User: The target is a bacterial 6-carboxy-5,6,7,8-tetrahydropterin synthase, and the site is a patch of helices and adjoining loop.

Target sequence: MYRIAKEFAFSASHNLTDLPEGHPCKRVHGHNYVVTLELASEELDDTGFIVDVKELNALRDWIDDTLDHRHLNEVFDHPNVTTEWLCKVIFDWCKARWCQTSAVKIQETPKIWAEYRP

Starting nanobody: QVQLVESGGGLVQPGGSLRLSCAASGFTFSEYNMYWVRQPPGKGLEWVSGILAIDGFAIYADSVEGRFTIIRDNDKKMVYLQMTSLKTEDTAVYYCAKGSPGKYGRGRHYEGQGTQVTVSS

Co-folded model of the target and the binder:
């Protein structure tokens, strides 16, 4: 099994509106997110790649257009835009484009991360 | 004036199918993300699905993924929710919602009365 990973970054705000009154995360706050896309394959193509890394720029462009410098609750009209939830959203976007997509990890701080791996 | 009119609800048996429609007017439809939310009996609103304007990317709640399909038609200014393999838990009033920039703490804008879906034997 061959694996490759690429990191992407964006900054965004959110709040978790379903939390109890007084919970800090119910207030609007922001993170500098780092997204790690993992691709995996049993085989390499004729040039020795799982996927040409330049193709992954499509994810960077989508993140820049859709997520970066935005309020995520507005982007998705969703009350629970948790890091875990966002992992699945980005995974599904990537899987539709690259069948080799095996995981998406998102760090909301250097010490806190979530991952979606089916 | 923004208007969203939901239709297509009804009574179906478990395992059945329905297609909900949302007719939109009063805004440039193709520029806005569109959503479906629902309110089960005696419960609060639940997010069901969204479809982004930028690329038509569809997102689903885990409870409906694989069973529901959100579709937009920019020419007809319509959003649809194709529902299959319906379960009794899907019983709810379904509302269509328009995305817009807004302040935190403002609720979603629901422009119609919704459409009732009842799944029962």
């Amino acid at each position: 099994m061959y694996r490759i990973a690429k990191e992407f970054a964006f900054s965004a705000s959110h709040n978790l509106t379903d939390l109890p009154e007084g919970h800090p995360c119910k207030r609007v706050h922001g993170h500098n997110y780092v997204v790690t896309l993992e691709l995996a394959s049993e085989e390499l193509d004729d040039t020795g790649f799982i996927v040409d890394v330049k193709e992954l720029n499509a994810l960077r462009d989508w993140i820049d257009d859709t997520l970066d410098h935005r309020h995520l609750n507005e982007v998705f009209d969703h009350p629970n835009v948790t890091t875990e939830w966002l992992c699945k959203v980005i995974f599904d976007w990537c899987k539709a484009r690259w069948c080799q997509t095996s995981a998406v990890k998102i760090q909301e701080t250097p010490k806190i991360w979530a991952e979606y791996r089916p | 004036q923004v208007q969203l009119v939901e239709s297509g609800g009804g009574l179906v048996q478990p395992g059945g199918s329905l297609r909900l429609s949302c007719a939109a007017s009063g805004f440039t439809f193709s520029e806005y993300n569109m959503y479906w939310v629902r309110q089960p009996p005696g419960k609060g609103l639940e997010w069901v699905s969204g479809i982004l304007a930028i690329d038509g990317f569809a997102i689903y709640a885990d409870s409906v993924e694989g069973r529901f399909t959100i579709i937009r038609d920019n020419d007809k200014k319509m959003v649809y929710l194709q529902m299959t393999s319906l379960k009794t838990e899907d019983t709810a009033v379904y509302y269509c919602a328009k995305g817009s920039p807004g302040k935190y703490g403002r609720g979603r804008h629901y422009e119609g009365q919704g459409t009732q879906v009842t799944v029962s034997s």

How should I read the results?

Expert: All structures and binding effects here come from a prediction model, not from experiments. Numbering is sequential along each chain and follows no antibody scheme. Each step makes a substitution in the best design so far, called the reference, and is compared with it.

User: What does Y35W do?

Expert: Binder Tyr35 hydrogen-bonds to the target's Val75 backbone and lies against Phe76 and Asp77. With tryptophan, the modelled interface deteriorates. The new ring keeps the packing and bonds to Asp77, but the Val75 bond goes, as does binder Trp47's bond to the Asp77 backbone. The extra bulk may fit poorly.

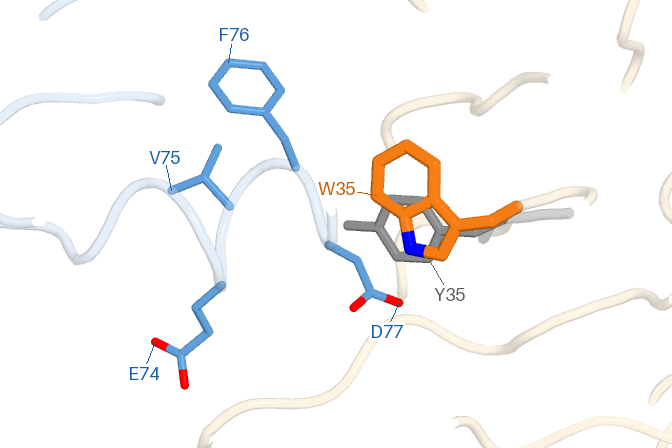
Y35W, with the old side chain gray, the new one orange, and target Glu74, Val75, Phe76 and Asp77 blue. These views use one predicted model apiece and draw its polar contacts as dashes; only those that persist from model to model count as bonds in the text.

User: And H109R?

Expert: Binder His109 has no stable contact with the target. The variant is predicted to bind more tightly and becomes the reference. Arg109 rests against target Asp77 and forms a salt bridge, taking over from binder Arg108, perhaps at a better angle. Binder Tyr35 and Gly107 also gain hydrogen bonds to target Glu74.

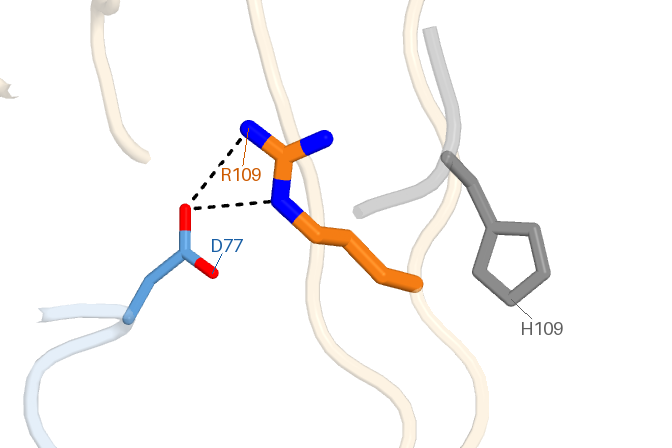
H109R beside target Asp77.

User: What about Y35N?

Expert: Tyr35 now bonds to the backbone of target Glu74 and Val75 while touching Phe76 and Asp77. The modelled interface deteriorates sharply. Asn35 touches and bonds to Asp77 alone, binder Trp47 loses both hydrogen bonds to the target backbone, and Arg109 loses its packing. That wider loosening may be the cost.

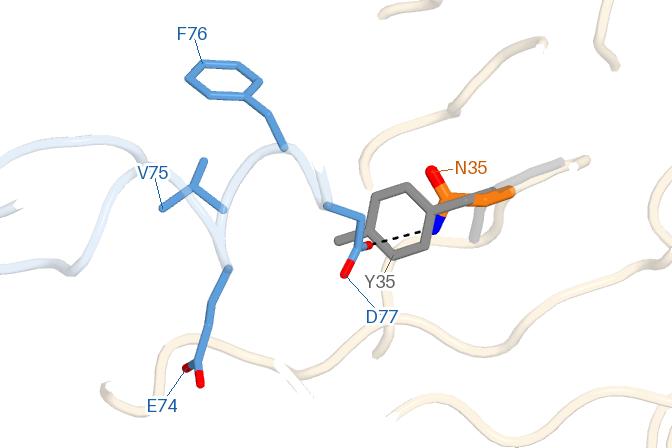
Y35N with target Glu74 through Asp77.

User: How does D55N fare?

Expert: Binder Asp55 hydrogen-bonds to target Trp62 and Trp93 and makes a salt bridge with Arg97. This design is predicted to bind far more weakly. It cannot be placed reliably on the target, so its contacts are unknown. Asparagine is similar in size but neutral, which suggests that the charge matters.

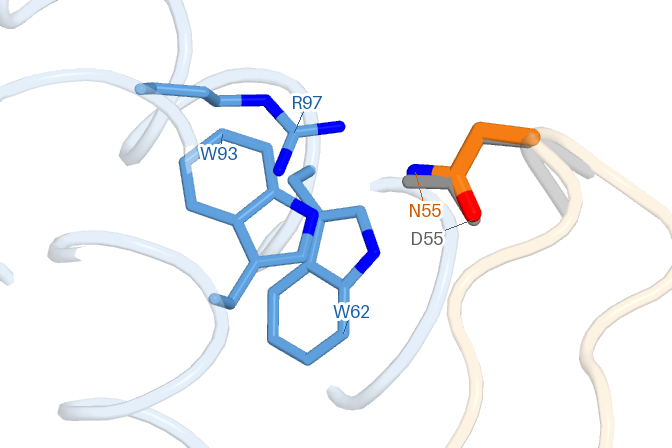
D55N laid onto the reference pose, with target Trp62, Trp93 and Arg97.

User: What happens with Y35M?

Expert: The reference still has Tyr35, contacting target Glu74 through Asp77. Methionine makes the modelled interface deteriorate. It touches only Asp77, and binder Trp47 loses its bond to Phe76. New contacts from binder Phe57 and Ser100 apparently cannot make up for the losses.

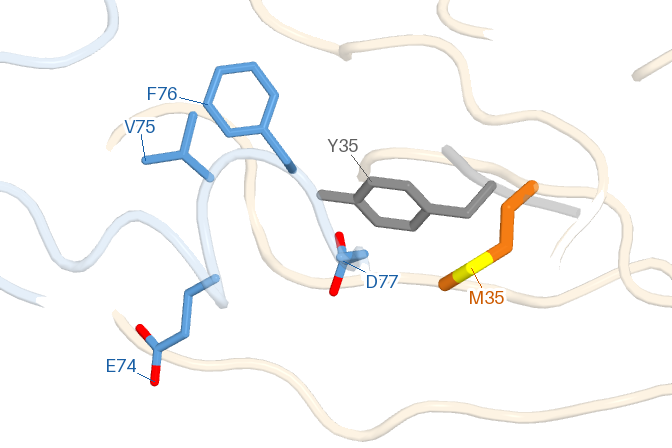
Y35M near target Glu74 through Asp77.

User: And Y35W, now that Arg109 is present?

Expert: Here the tyrosine has two bonds to the target backbone, along with its packing. Predicted binding is much weaker. Trp35 still lies against target Phe76 and Asp77 but makes no hydrogen bond to the target, and Arg109 stops packing against Asp77. Crowding is a plausible cause.

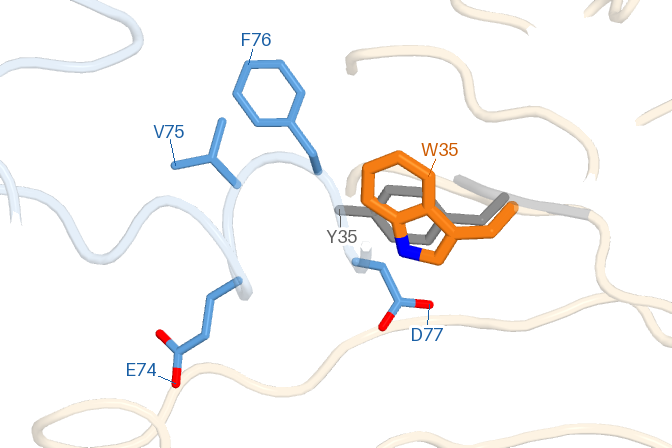
Y35W alongside target Glu74 through Asp77.

User: What does R109K change?

Expert: Arg109 leans on target Asp77 and pairs with its charge. The modelled interface deteriorates greatly. Lys109 finds no lasting contact, and binder Gly107 loses its bond to target Glu74. Positive charge alone seems insufficient, possibly because lysine lacks arginine's reach and broad, flat tip.

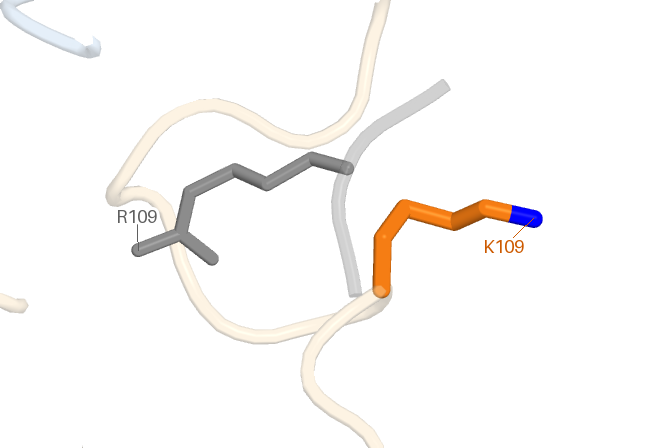
R109K, with the old binder laid onto the new pose and no target residue near enough to draw.

User: How about P101A?

Expert: Binder Pro101 only grazes target Glu74. The modelled interface improves, so the reference now carries H109R+P101A. Ala101 settles against Glu74 and binder Arg106 gains a salt bridge to it, while Tyr35 and Gly107 give up their bonds to that residue. Removing proline's rigid ring may let the binder loop adjust.

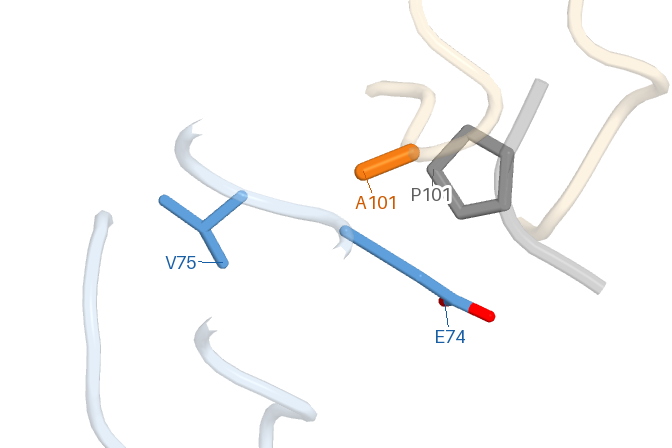
P101A with target Glu74 and Val75.

User: What follows from F57D?

Expert: Binder Phe57 sits against target Asp92 and Trp93. The variant is predicted to bind much more weakly, and no trustworthy pose emerges. The substitution probably sacrifices aromatic packing while bringing a negative charge close to Asp92.

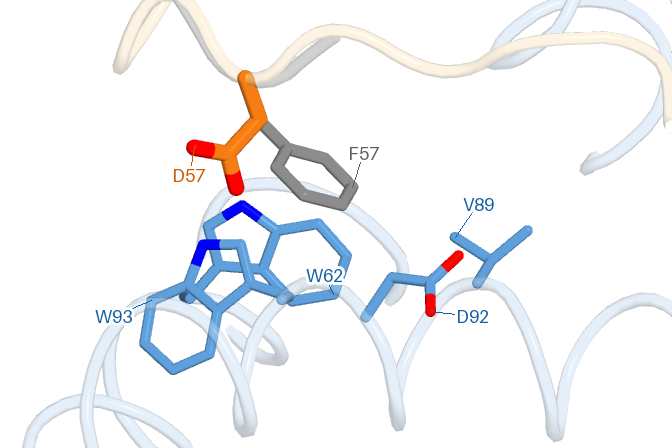
F57D laid onto the reference pose, with target Trp62, Val89, Asp92 and Trp93.

User: And R109K with Ala101 in place?

Expert: Arg109 still has its packing and salt bridge with target Asp77. The modelled interface deteriorates, though less than in the earlier lysine step. This time Lys109 keeps both interactions, so the contacts do not explain the decline.

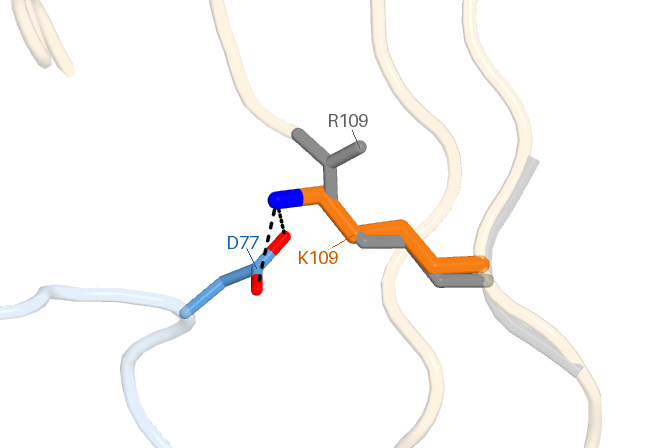
R109K next to target Asp77.

User: What does F57Y do?

Expert: The Phe57 ring contacts target Asp92 and Trp93. Adding a hydroxyl weakens predicted binding greatly. Tyr57 stays against Trp93 and hydrogen-bonds to the backbone of Val89 and Trp93, but leaves Asp92. Accommodating the hydroxyl may displace the ring, so extra hydrogen bonds need not mean a better fit.

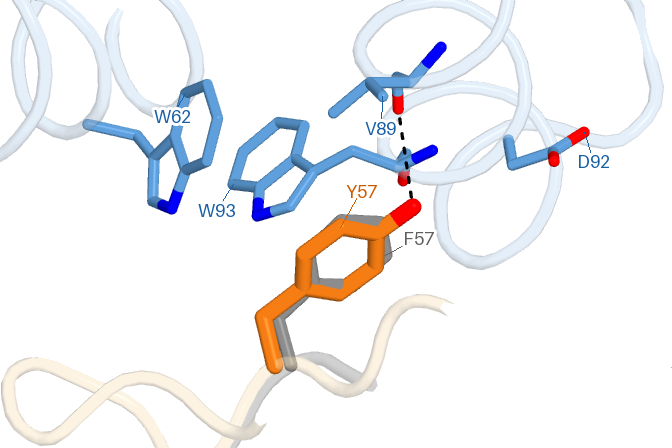
F57Y among target Trp62, Val89, Asp92 and Trp93.

User: What about R109T?

Expert: This replaces the arginine paired with target Asp77. The modelled interface deteriorates severely. Thr109, neutral and probably too short, holds no steady contact. Binder Ala101 and Arg106 also let go of target Glu74, suggesting that Arg109 helps position the whole loop.

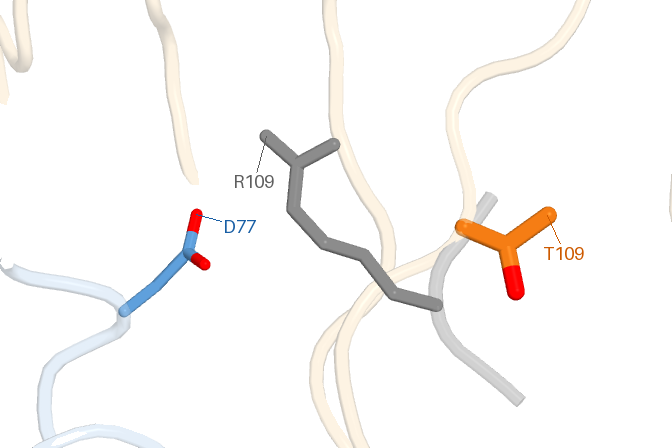
R109T with target Asp77.

User: And Y35T?

Expert: In this reference, Tyr35 bonds to the target's Val75 backbone and touches Phe76 and Asp77. The threonine variant is predicted to bind more tightly, and Y35T is carried forward. Thr35 touches and hydrogen-bonds to Asp77. Asparagine did that too, but cost Trp47 its bonds, which survive here. Threonine's compact shape may suit the space, although the two were tried in different references.

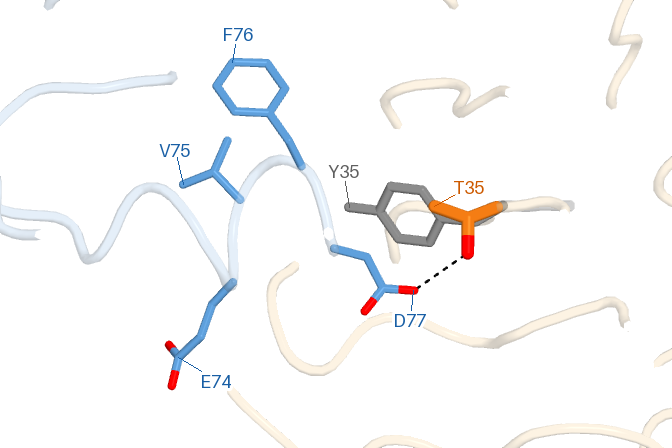
Y35T beside target Glu74 through Asp77.

User: How does I54L compare?

Expert: Binder Ile54 rests on target Asp65. The modelled interface is essentially unchanged, and the reference keeps isoleucine. Leu54 merely brushes target Trp62, Asp65 and Thr66, so close packing here probably contributes little.

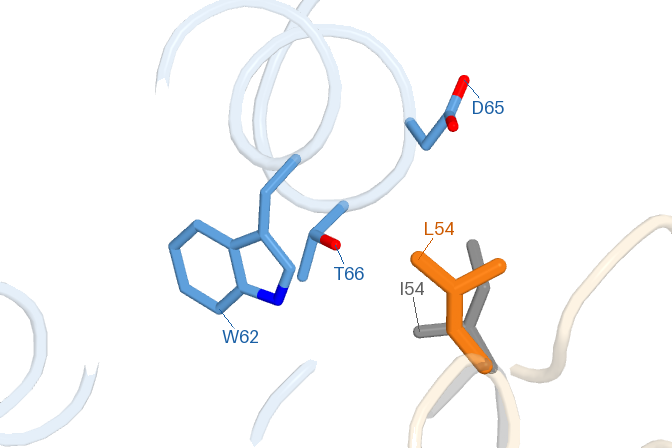
I54L with target Trp62, Asp65 and Thr66.

User: What about S100I?

Expert: Binder Ser100 scarcely reaches target Glu74. Predicted binding stays about the same, so serine remains. Ile100 does pack against Glu74, but a hydrophobic side chain may gain little from meeting a charged one.

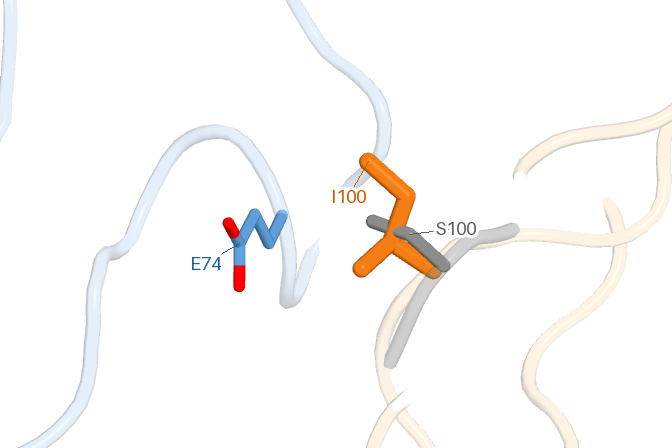
S100I near target Glu74.

User: What happens with D55L?

Expert: Asp55 links target Trp62, Trp93 and Arg97 through hydrogen bonds and a salt bridge. With leucine, the modelled interface deteriorates steeply. Leu55 only packs against Trp93, and binder Leu52 shifts from target Trp62 to Phe76. As with asparagine, losing the carboxylate is the likely reason.

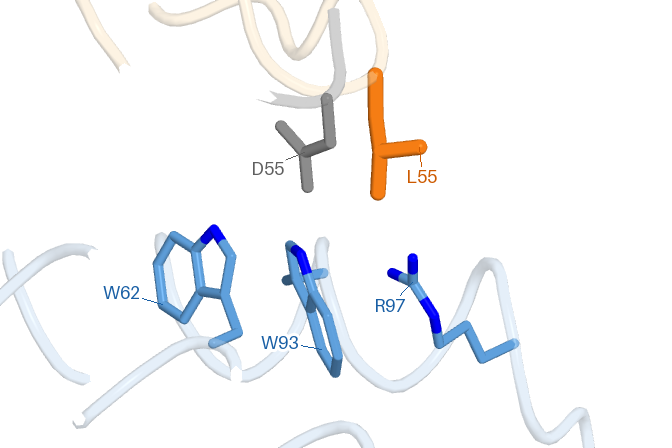
D55L with target Trp62, Trp93 and Arg97.

User: And F57N?

Expert: Phe57 still lies across target Asp92 and Trp93. The variant is predicted to bind more weakly. Asn57 retains only the Trp93 contact, presumably because a small polar side chain cannot cover the same surface.

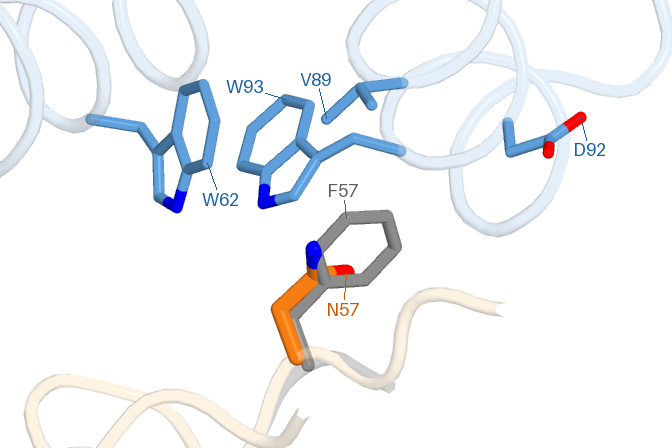
F57N beside target Trp62, Val89, Asp92 and Trp93.

User: Which design comes out best overall?

Expert: The one carrying Y35T+P101A+H109R. It is predicted to bind far more tightly than the starting nanobody, and its interface is modelled with confidence.

Its sequence: QVQLVESGGGLVQPGGSLRLSCAASGFTFSEYNMTWVRQPPGKGLEWVSGILAIDGFAIYADSVEGRFTIIRDNDKKMVYLQMTSLKTEDTAVYYCAKGSAGKYGRGRRYEGQGTQVTVSS

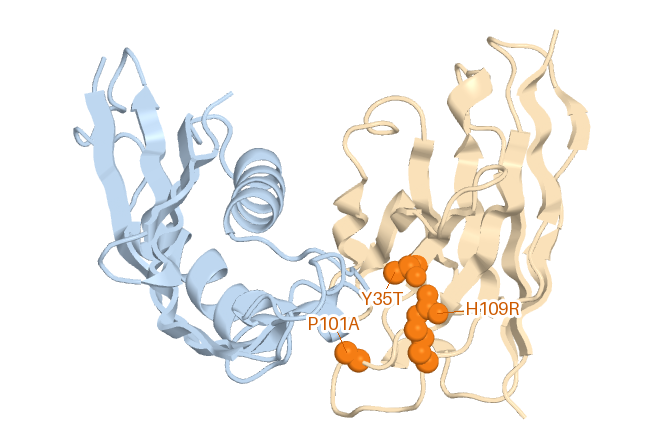
The final complex, with the target pale blue, the binder pale orange and the Y35T+P101A+H109R side chains as orange spheres.

User: So what does this target want from a binder?

Expert: On the helices, the predictions favor a carboxylate at binder position 55, meeting target Trp62, Trp93 and Arg97, and a plain phenyl ring at 57, against Asp92 and Trp93. Binder Trp47 and Ile59 add packing around target Trp85, though neither was varied.

Around the target's acidic Glu74 and Asp77, they favor arginine at binder position 109 and threonine at 35, both engaging Asp77, with Trp47's bonds to the target backbone intact. Alanine is preferred to proline at 101, where it accompanies a salt bridge from binder Arg106 to Glu74.

They disfavor neutral replacements at 55, polar or charged groups at 57, lysine or threonine at 109, and tryptophan, methionine or asparagine at 35. The substitutions tried at 54 and 100 make little predicted difference.